How do you cover a patch of greasy side chains when it is ringed with charges? That is the problem on this face of the endoribonuclease YbeY, from a Paceibacterota bacterium, where the strands display valine, leucine and phenylalanine close to glutamates, a lysine and a tyrosine. Every structure and binding change here is a computer prediction, not an experimental observation.

The target sequence is: MLRPDTISIINQTKGKLPRLPFANIKDKILGKKYELSIVFLEDKEIKKINKKYRGKNKPTNVLSFSLAENSGEILLAPDVIKKEAPKFGMNIKNFTGFLIIHGMLHLLGFDHGSTMEAKEEKWKKYFHIK

Our starting nanobody is: QVQLQESGGGLVQAGGSLRLSCAASGNVSRIRTTGWYRQAPGKERELVASISIVDVTVYADSVKGRFTISRDNAKNTVYLQMNSLKPEDTAVYYCAASERLKGNTDPNSAENYQYWGQGTQVTVSS

The two are predicted to dock like this:
């Protein structure tokens, strides 16, 4: 019997996805029963969503949406990530990994602060995201 | 426990436009994705467009630039605006809804949609 797949990864951009252990990260942070969708979007598409749901008329690197108790979606803009990664001293792969961890912690209900930062550092070390 | 009702189909000349509506009722809070599929005689049902509850959209290559999917959350209704219609767009159009954002390898695969409308005919004359 096939196990249900609780992660979906959709690339709507022309670029290649970074090689990250998306399923392992999701299972460790959100749990195996959490249903997660990760969507990589062009700048203009994430800008429309950012404007509609956050009131900000600009692209952003990540958006996360809690859609149910055990369901959520993380939206990422690879072109914004590419531009911003050097500003954080990270390569594109590692910054993407960090943003996915960051988004997942928001899905768990954490907000910016020392508790969330400590959890981010824990998971970065666990998954070797420098 | 979710019922879907399509409307807006009909006969239109090539180059014309139609707007399909899909009204959802019942336990609508469970819906995560709504999509439009179409099936022409003798062909497989194919995805036309889909939209998630946060407005992430997917379009078939054959309709990109001509069709627009949108939703009105207050009315629990999803629309498919079809412009620049061609005879090859002739088909029965089905609304479908899923309680899941994801599927196996294609989150908009018909196998991941639990609720289906009865279909509405769109006929595009040359």
């Amino acid at each position: 019997m096939l196990r249900p797949d609780t992660i979906s990864i959709i690339n709507q951009t022309k670029g290649k996805l970074p090689r990250l252990p998306f399923a392992n990260i999701k299972d460790k942070i959100l749990g195996k029963k959490y249903e997660l969708s990760i969507v990589f979007l062009e700048d203009k598409e994430i800008k429309k969503i950012n404007k509609k749901y956050r009131g900000k008329n600009k692209p952003t690197n990540v958006l996360s949406f809690s859609l149910a108790e055990n369901s959520g979606e993380i939206l990422l803009a690879p072109d914004v990530i590419k531009k911003e990664a050097p500003k954080f001293g990270m390569n594109i792969k590692n910054f993407t990994g960090f943003l996915i961890i960051h988004g997942m912690l928001h899905l768990l209900g954490f907000d910016h602060g020392s508790t969330m930062e400590a959890k981010e550092e824990k998971w970065k070390k666990y998954f070797h995201i420098k | 426990q979710v019922q879907l009702q399509e409307s807006g189909g009909g006969l239109v000349q090539a180059g014309g436009s139609l707007r399909l509506s899909c009204a959802a009722s019942g336990n609508v809070s469970r819906i995560r994705t709504t999509g439009w599929y179409r099936q022409a005689p003798g062909k497989e049902r194919e995805l036309v467009a889909s939209i998630s509850i946060v407005d992430v959209t997917v379009y078939a290559d054959s309709v990109k630039g001509r069709f627009t999917i949108s939703r009105d959350n207050a009315k629990n209704t999803v629309y498919l605006q079809m412009n620049s219609l061609k005879p090859e767009d002739t088909a029965v159009y089905y609304c479908a809804a899923s309680e899941r954002l994801k599927g196996n390898t294609d989150p908009n695969s018909a196998e991941n949609y639990q609720y289906w409308g009865q279909g509405t005919q769109v006929t595009v004359s040359s």

Numbering runs sequentially along each chain, with no antibody scheme. In the binder's CDR2, Ile53 rests on target Leu67, Val54 on Phe65, and Val56 on Val39 and Leu75. Binder Asp55 forms a salt bridge with target Lys52 and hydrogen-bonds to target Tyr53. CDR3 reaches toward the target's Glu35 and Asp5. Each variant is made from, and compared with, the best design so far, our working design.

We begin with threonine in place of Ser52 and asparagine in place of Lys102, and predicted affinity is lower. Ser52 only grazes target Glu73, but Lys102 lies against target Asp5 and hydrogen-bonds to its backbone. The shorter asparagine may not reach, though the variant has no reliable pose to check.

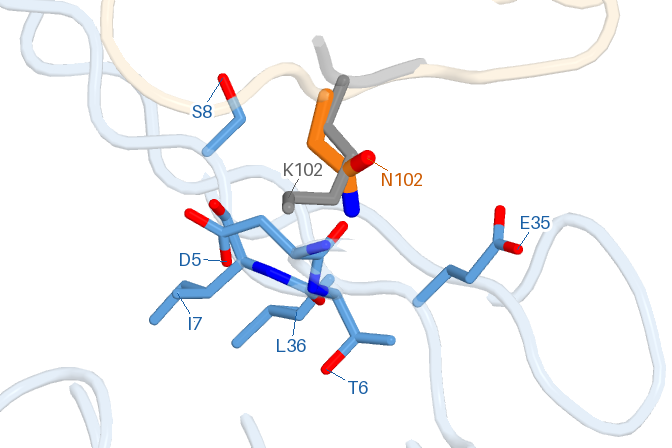
Asparagine in place of Lys102 near target Asp5 and Glu35, with the old side chain gray, the new orange and target residues blue. Here and below, any dashes link polar atoms that lie close in one sampled model; the text goes by what most predictions agree on, which may be fewer bonds.

With histidine in place of Val58, asparagine in place of Lys102 and leucine in place of Pro107, predicted affinity is again lower. The new contacts are uncertain, but Val58 and Pro107 have little contact to lose, so suspicion falls on removing the lysine.

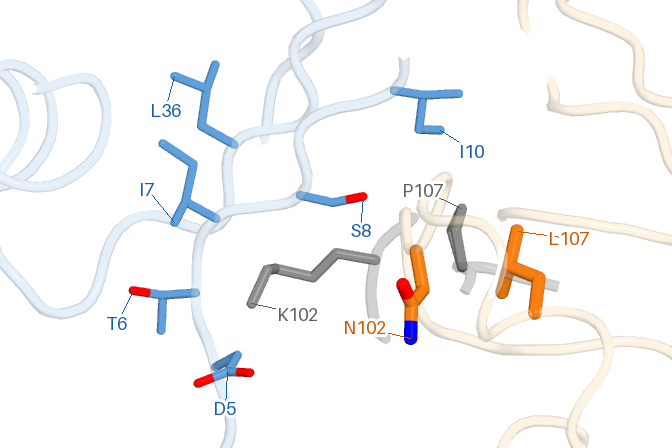
Asparagine in place of Lys102 and leucine in place of Pro107, with target Asp5 and Ile10.

Proline in place of Lys102, with glutamate in place of Ala110, lowers predicted affinity. Ala110 has no steady partner, and proline cannot donate lysine's hydrogen bond. That is a plausible cause, although the binder's placement is unresolved.

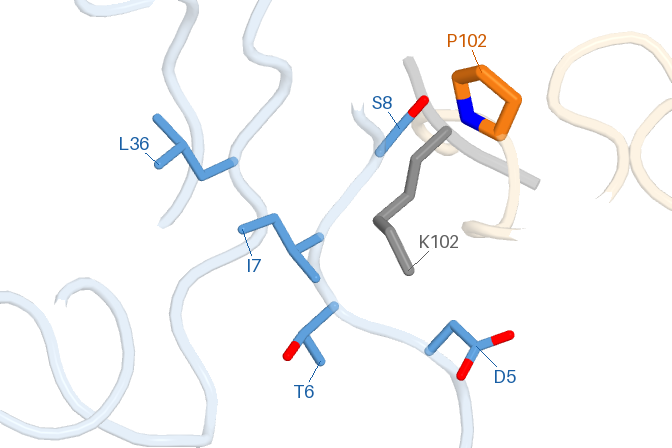
Proline in place of Lys102, near target Asp5 and Ile7.

Now put phenylalanine in place of Leu101 and serine in place of Lys102. Predicted affinity is lower. Leu101 sits against target Ser37 and Leu67, so two neighboring contact residues change at once, and no trustworthy pose emerges.

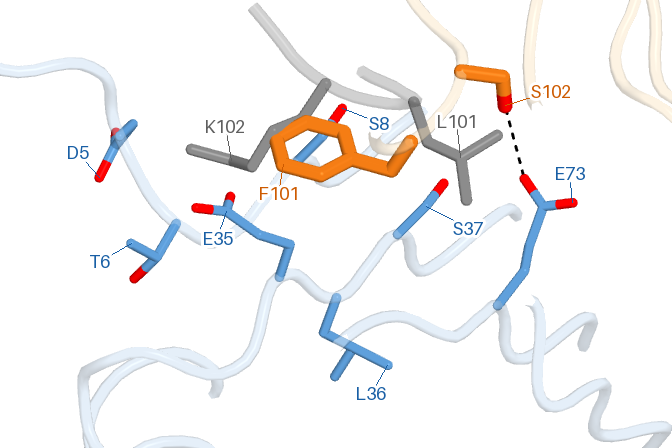
Phenylalanine in place of Leu101 and serine in place of Lys102, near target Asp5 and Ser37.

Isoleucine in place of Val54 and phenylalanine in place of Leu101 also give lower predicted affinity. Both enlarge side chains already touching the target, at its Phe65 and Leu67 respectively. Crowding is possible, but the new geometry is uncertain.

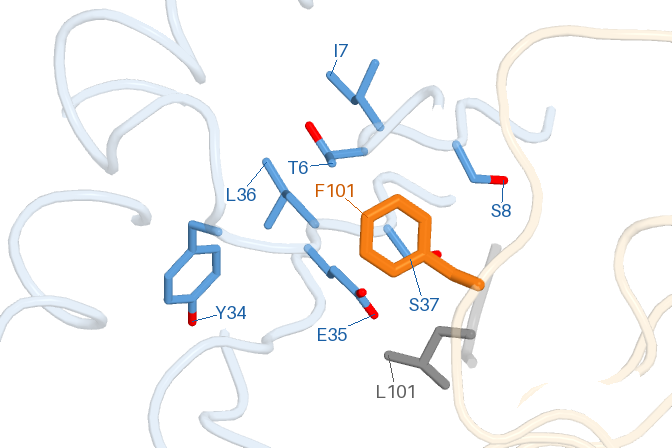
Phenylalanine in place of Leu101, near target Glu35 and Ser37.

Take glycine in place of Asp55, phenylalanine in place of Leu101 and asparagine in place of Lys102: predicted affinity is lower. The complex is poorly defined, but glycine has no side chain to replace aspartate's bonds to target Lys52 and Tyr53.

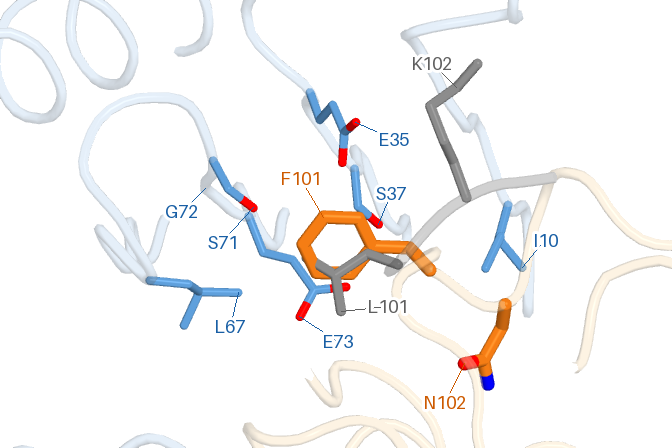
Phenylalanine in place of Leu101 and asparagine in place of Lys102, with target Ser37 and Leu67.

For asparagine in place of Arg100 and arginine in place of Leu101, predicted affinity comes out lower. One edit removes the charge that pairs with target Glu35; the other puts a charge where leucine meets target Leu67. Without a dependable pose, either could be responsible.

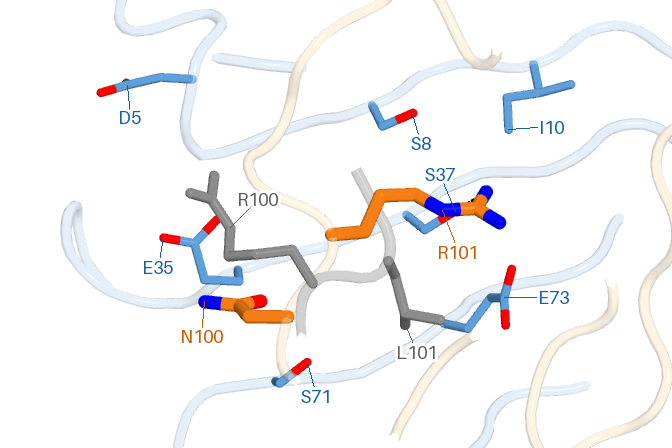
Asparagine in place of Arg100 and arginine in place of Leu101, near target Glu35 and Ser37.

Next come histidine in place of Arg32, isoleucine in place of Val56 and leucine in place of Arg100, and predicted affinity is higher. In CDR1, Arg32 only brushes the target, whereas His32 hydrogen-bonds to its Glu73. Ile56 keeps target Val39 and Leu75 and adds Leu41, suggesting that its extra carbon fills spare hydrophobic space. Leu100 gives up the salt bridge and makes only light contact.

The binder also shifts. Its Thr57 trades a hydrogen bond with target Gln12 for bonds with Glu45, its Leu101 leaves target Leu67 for Thr6, and its Lys102 loses the bond to target Asp5. No edit can claim sole credit, and all three enter the working design.

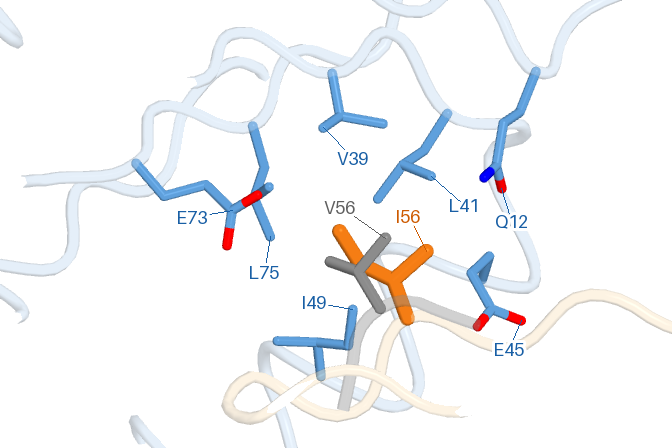
Isoleucine in place of Val56, near target Val39, Leu41 and Leu75.

Valine in place of Ile56, with phenylalanine in place of Leu101, lowers predicted affinity. Val56 loses target Val39, and neighboring Thr57 loses its bonds to target Glu45. Leu101 touches target Thr6, Ile7, Ser8 and Glu35, whereas the larger ring finds no steady partner.

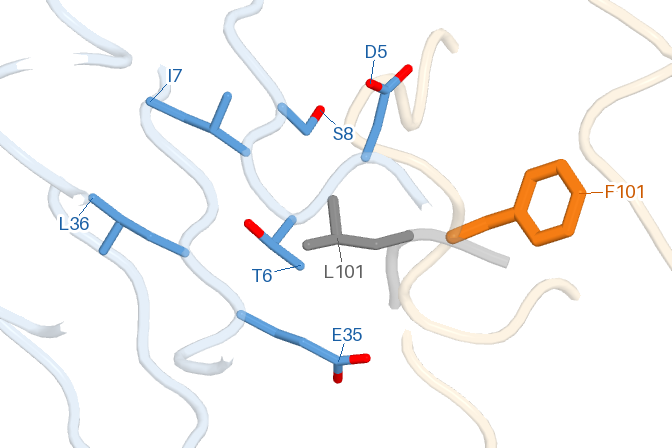
Phenylalanine in place of Leu101, near target Thr6, Ile7 and Ser8.

With tyrosine in place of Ile56, asparagine in place of Leu100 and leucine in place of Pro107, predicted affinity is much lower. Of the three original residues, only Ile56 is firmly engaged. A bulky phenol may not fit its aliphatic patch, though the variant cannot be placed reliably.

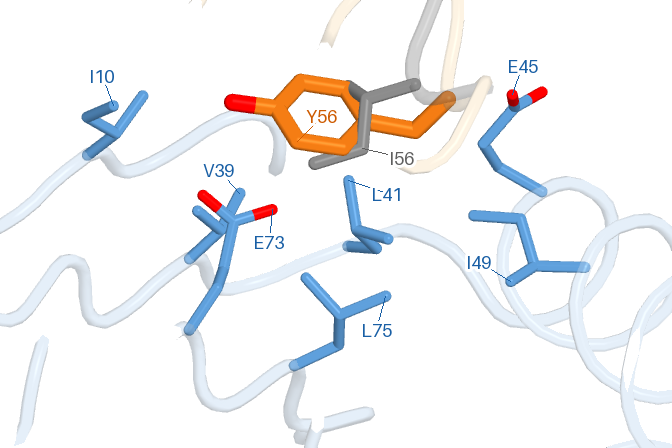
Tyrosine in place of Ile56, near target Val39, Leu41 and Leu75.

Consider isoleucine in place of Val54, valine in place of Ile56 and arginine in place of Leu100. Predicted affinity is far lower. The pose is uncertain, but two of these edits undo changes that accompanied the binder's shift, and may unsettle that arrangement.

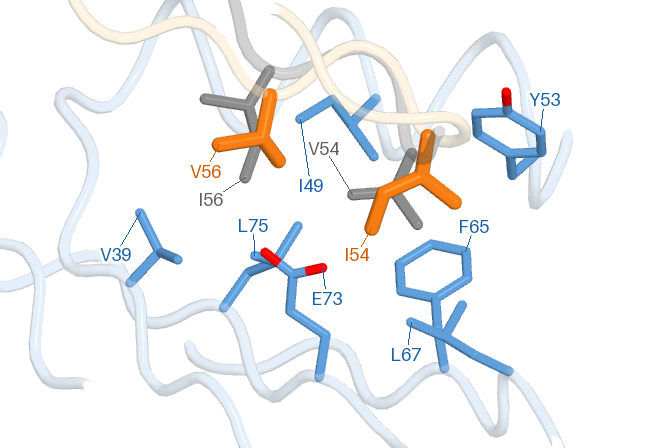
Isoleucine in place of Val54 and valine in place of Ile56, near target Phe65 and Val39.

Threonine in place of Ile56 and proline in place of Thr105 leave predicted affinity much lower. Threonine would bring a hydroxyl to the hydrophobic patch, while proline could distort CDR3 where it skims target Ser8 and Ile10. No credible pose distinguishes these possibilities.

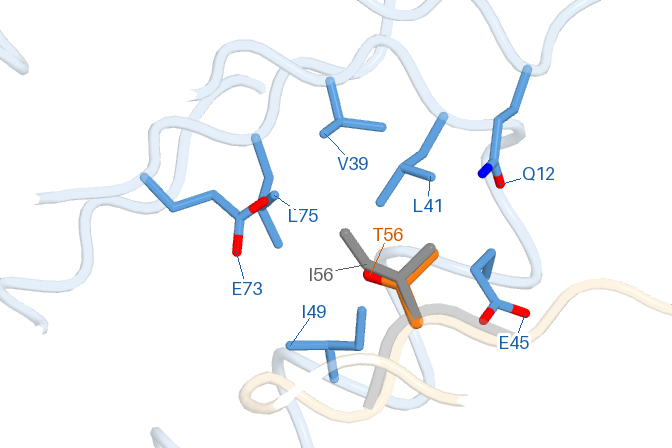
Threonine in place of Ile56, overlaid on the working design's pose near target Val39 and Leu41.

Now try arginine in place of His32, glutamate in place of Asp55 and phenylalanine in place of Leu101. Predicted affinity is far lower. Glutamate keeps the charge but adds length, so bonds to target Lys52 and Tyr53 may suffer alongside histidine's bond to target Glu73. The new contacts remain unresolved.

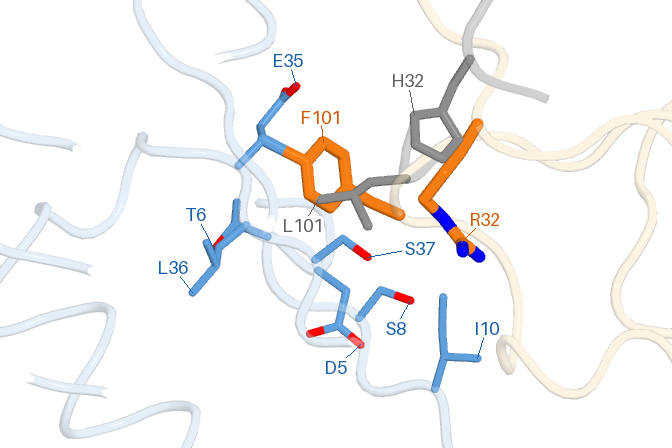
Arginine in place of His32 and phenylalanine in place of Leu101, with target Ser8, Glu35 and Ser37.

Isoleucine in place of Val54, with arginine in place of Leu100, gives lower predicted affinity. Ile54 keeps target Phe65 and adds Glu73 and Leu75, while Arg100 leans on target Leu67 without regaining its salt bridge. But binder Ile56 loses target Leu41, Thr57 its backbone bond to target Glu45, and Leu101 its contact with target Thr6. Local gains seem to cost fit elsewhere.

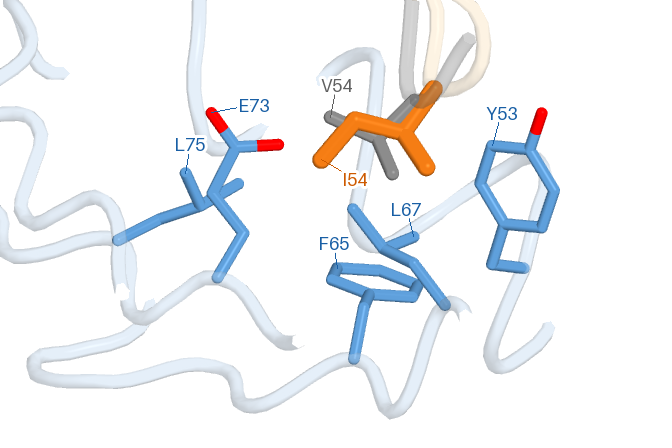
Isoleucine in place of Val54, near target Phe65, Glu73 and Leu75.

With methionine in place of Ile53 and arginine in place of Ser98, predicted affinity is much higher. Met53 keeps target Leu67 and adds a hydrogen bond from its backbone to target Tyr53. Binder Leu100 settles against target Ser37 and Leu67, and Leu101 exchanges target Thr6, Ile7 and Ser8 for Ile10. Binder position 98 has no steady target contact before or after, so contacts do not explain any part it plays. Both edits join the working design.

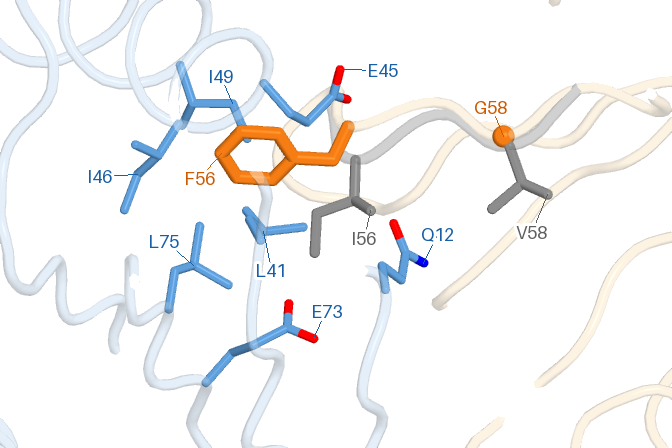
Methionine in place of Ile53, beside target Leu67.

Valine in place of Met53 and tyrosine in place of Gly103 give higher predicted affinity. Val53 loses target Leu67 but keeps the backbone bond, which evidently does not require methionine. Tyr103 lies against target Asp5, and the backbone pairing with target Ile7 passes from Gly103 to Lys102. The ring's added surface may help, although binder Leu101 loses target Ile10. We carry both edits forward.

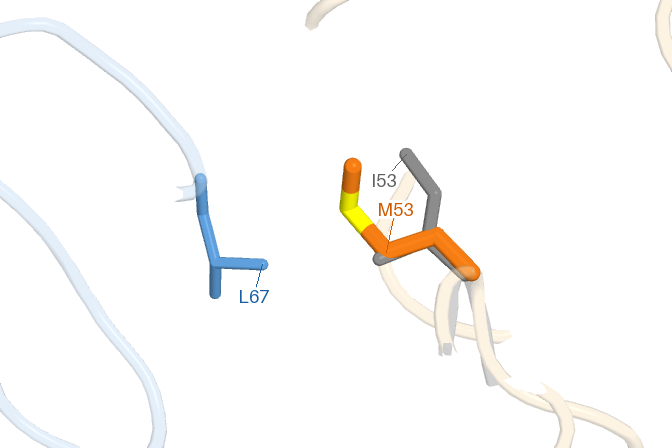

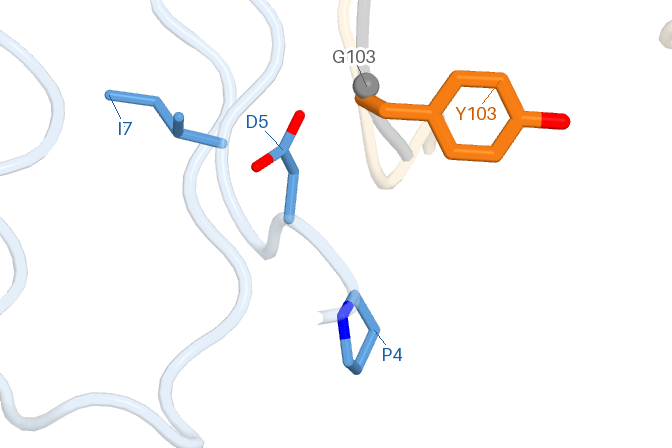

Tyrosine in place of Gly103, near target Pro4, Asp5 and Ile7.

Phenylalanine in place of Lys102 and tyrosine in place of Asn104 make predicted affinity much lower. In the working design, Lys102 also forms a salt bridge with target Glu35, and Asn104 hydrogen-bonds to the backbone of target Ile9. Two large rings probably disrupt this polar arrangement, though their placement is uncertain.

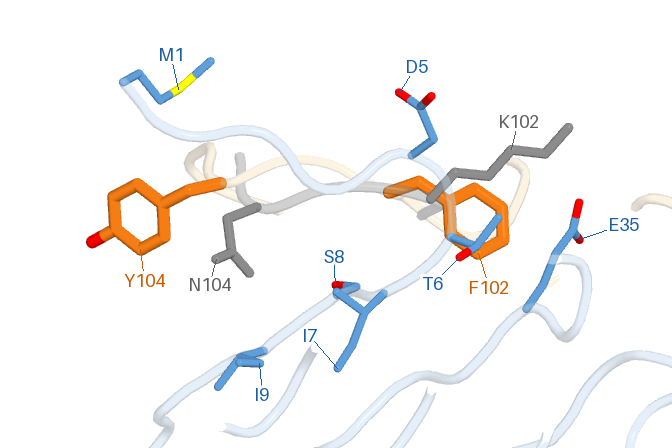
Phenylalanine in place of Lys102 and tyrosine in place of Asn104, near target Ile7, Ile9 and Glu35.

The best design overall therefore carries His32, Val53, Ile56, Arg98, Leu100 and Tyr103. Its interface is confidently modelled, and its predicted affinity is much higher than the start's.

Its sequence is: QVQLQESGGGLVQAGGSLRLSCAASGNVSRIHTTGWYRQAPGKERELVASISVVDITVYADSVKGRFTISRDNAKNTVYLQMNSLKPEDTAVYYCAARELLKYNTDPNSAENYQYWGQGTQVTVSS

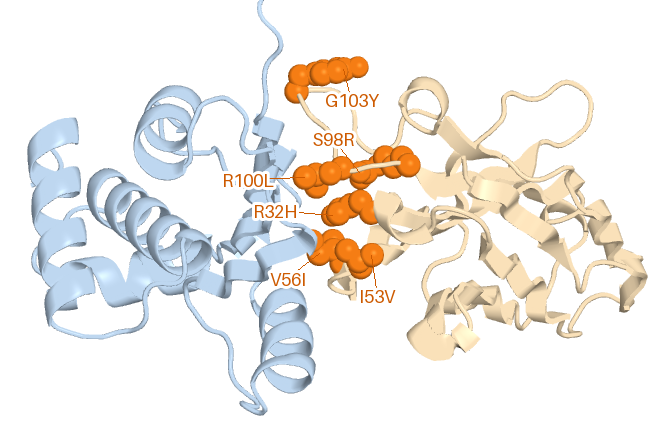
The final complex, with the target pale blue, the binder pale orange and side chains that differ from the start as orange spheres.

So what does this target want? The predictions favor aliphatic side chains over its strands: binder Val54 on target Phe65, Ile56 on Val39, Leu41 and Leu75, and Leu100 on Leu67. Around them they favor matched polar groups: binder His32 with target Glu73, Asp55 with Lys52 and Tyr53, and Thr57 with Glu45. In CDR3, they favor Lys102 and Asn104 bonding to the target's backbone, with Tyr103 against target Asp5.

They disfavor variants with a smaller, polar or aromatic residue at binder position 56, isoleucine at 54, phenylalanine or a charge at 101, or a replacement for Asp55 or Lys102. Because every variant combines edits, each of these preferences is an inference.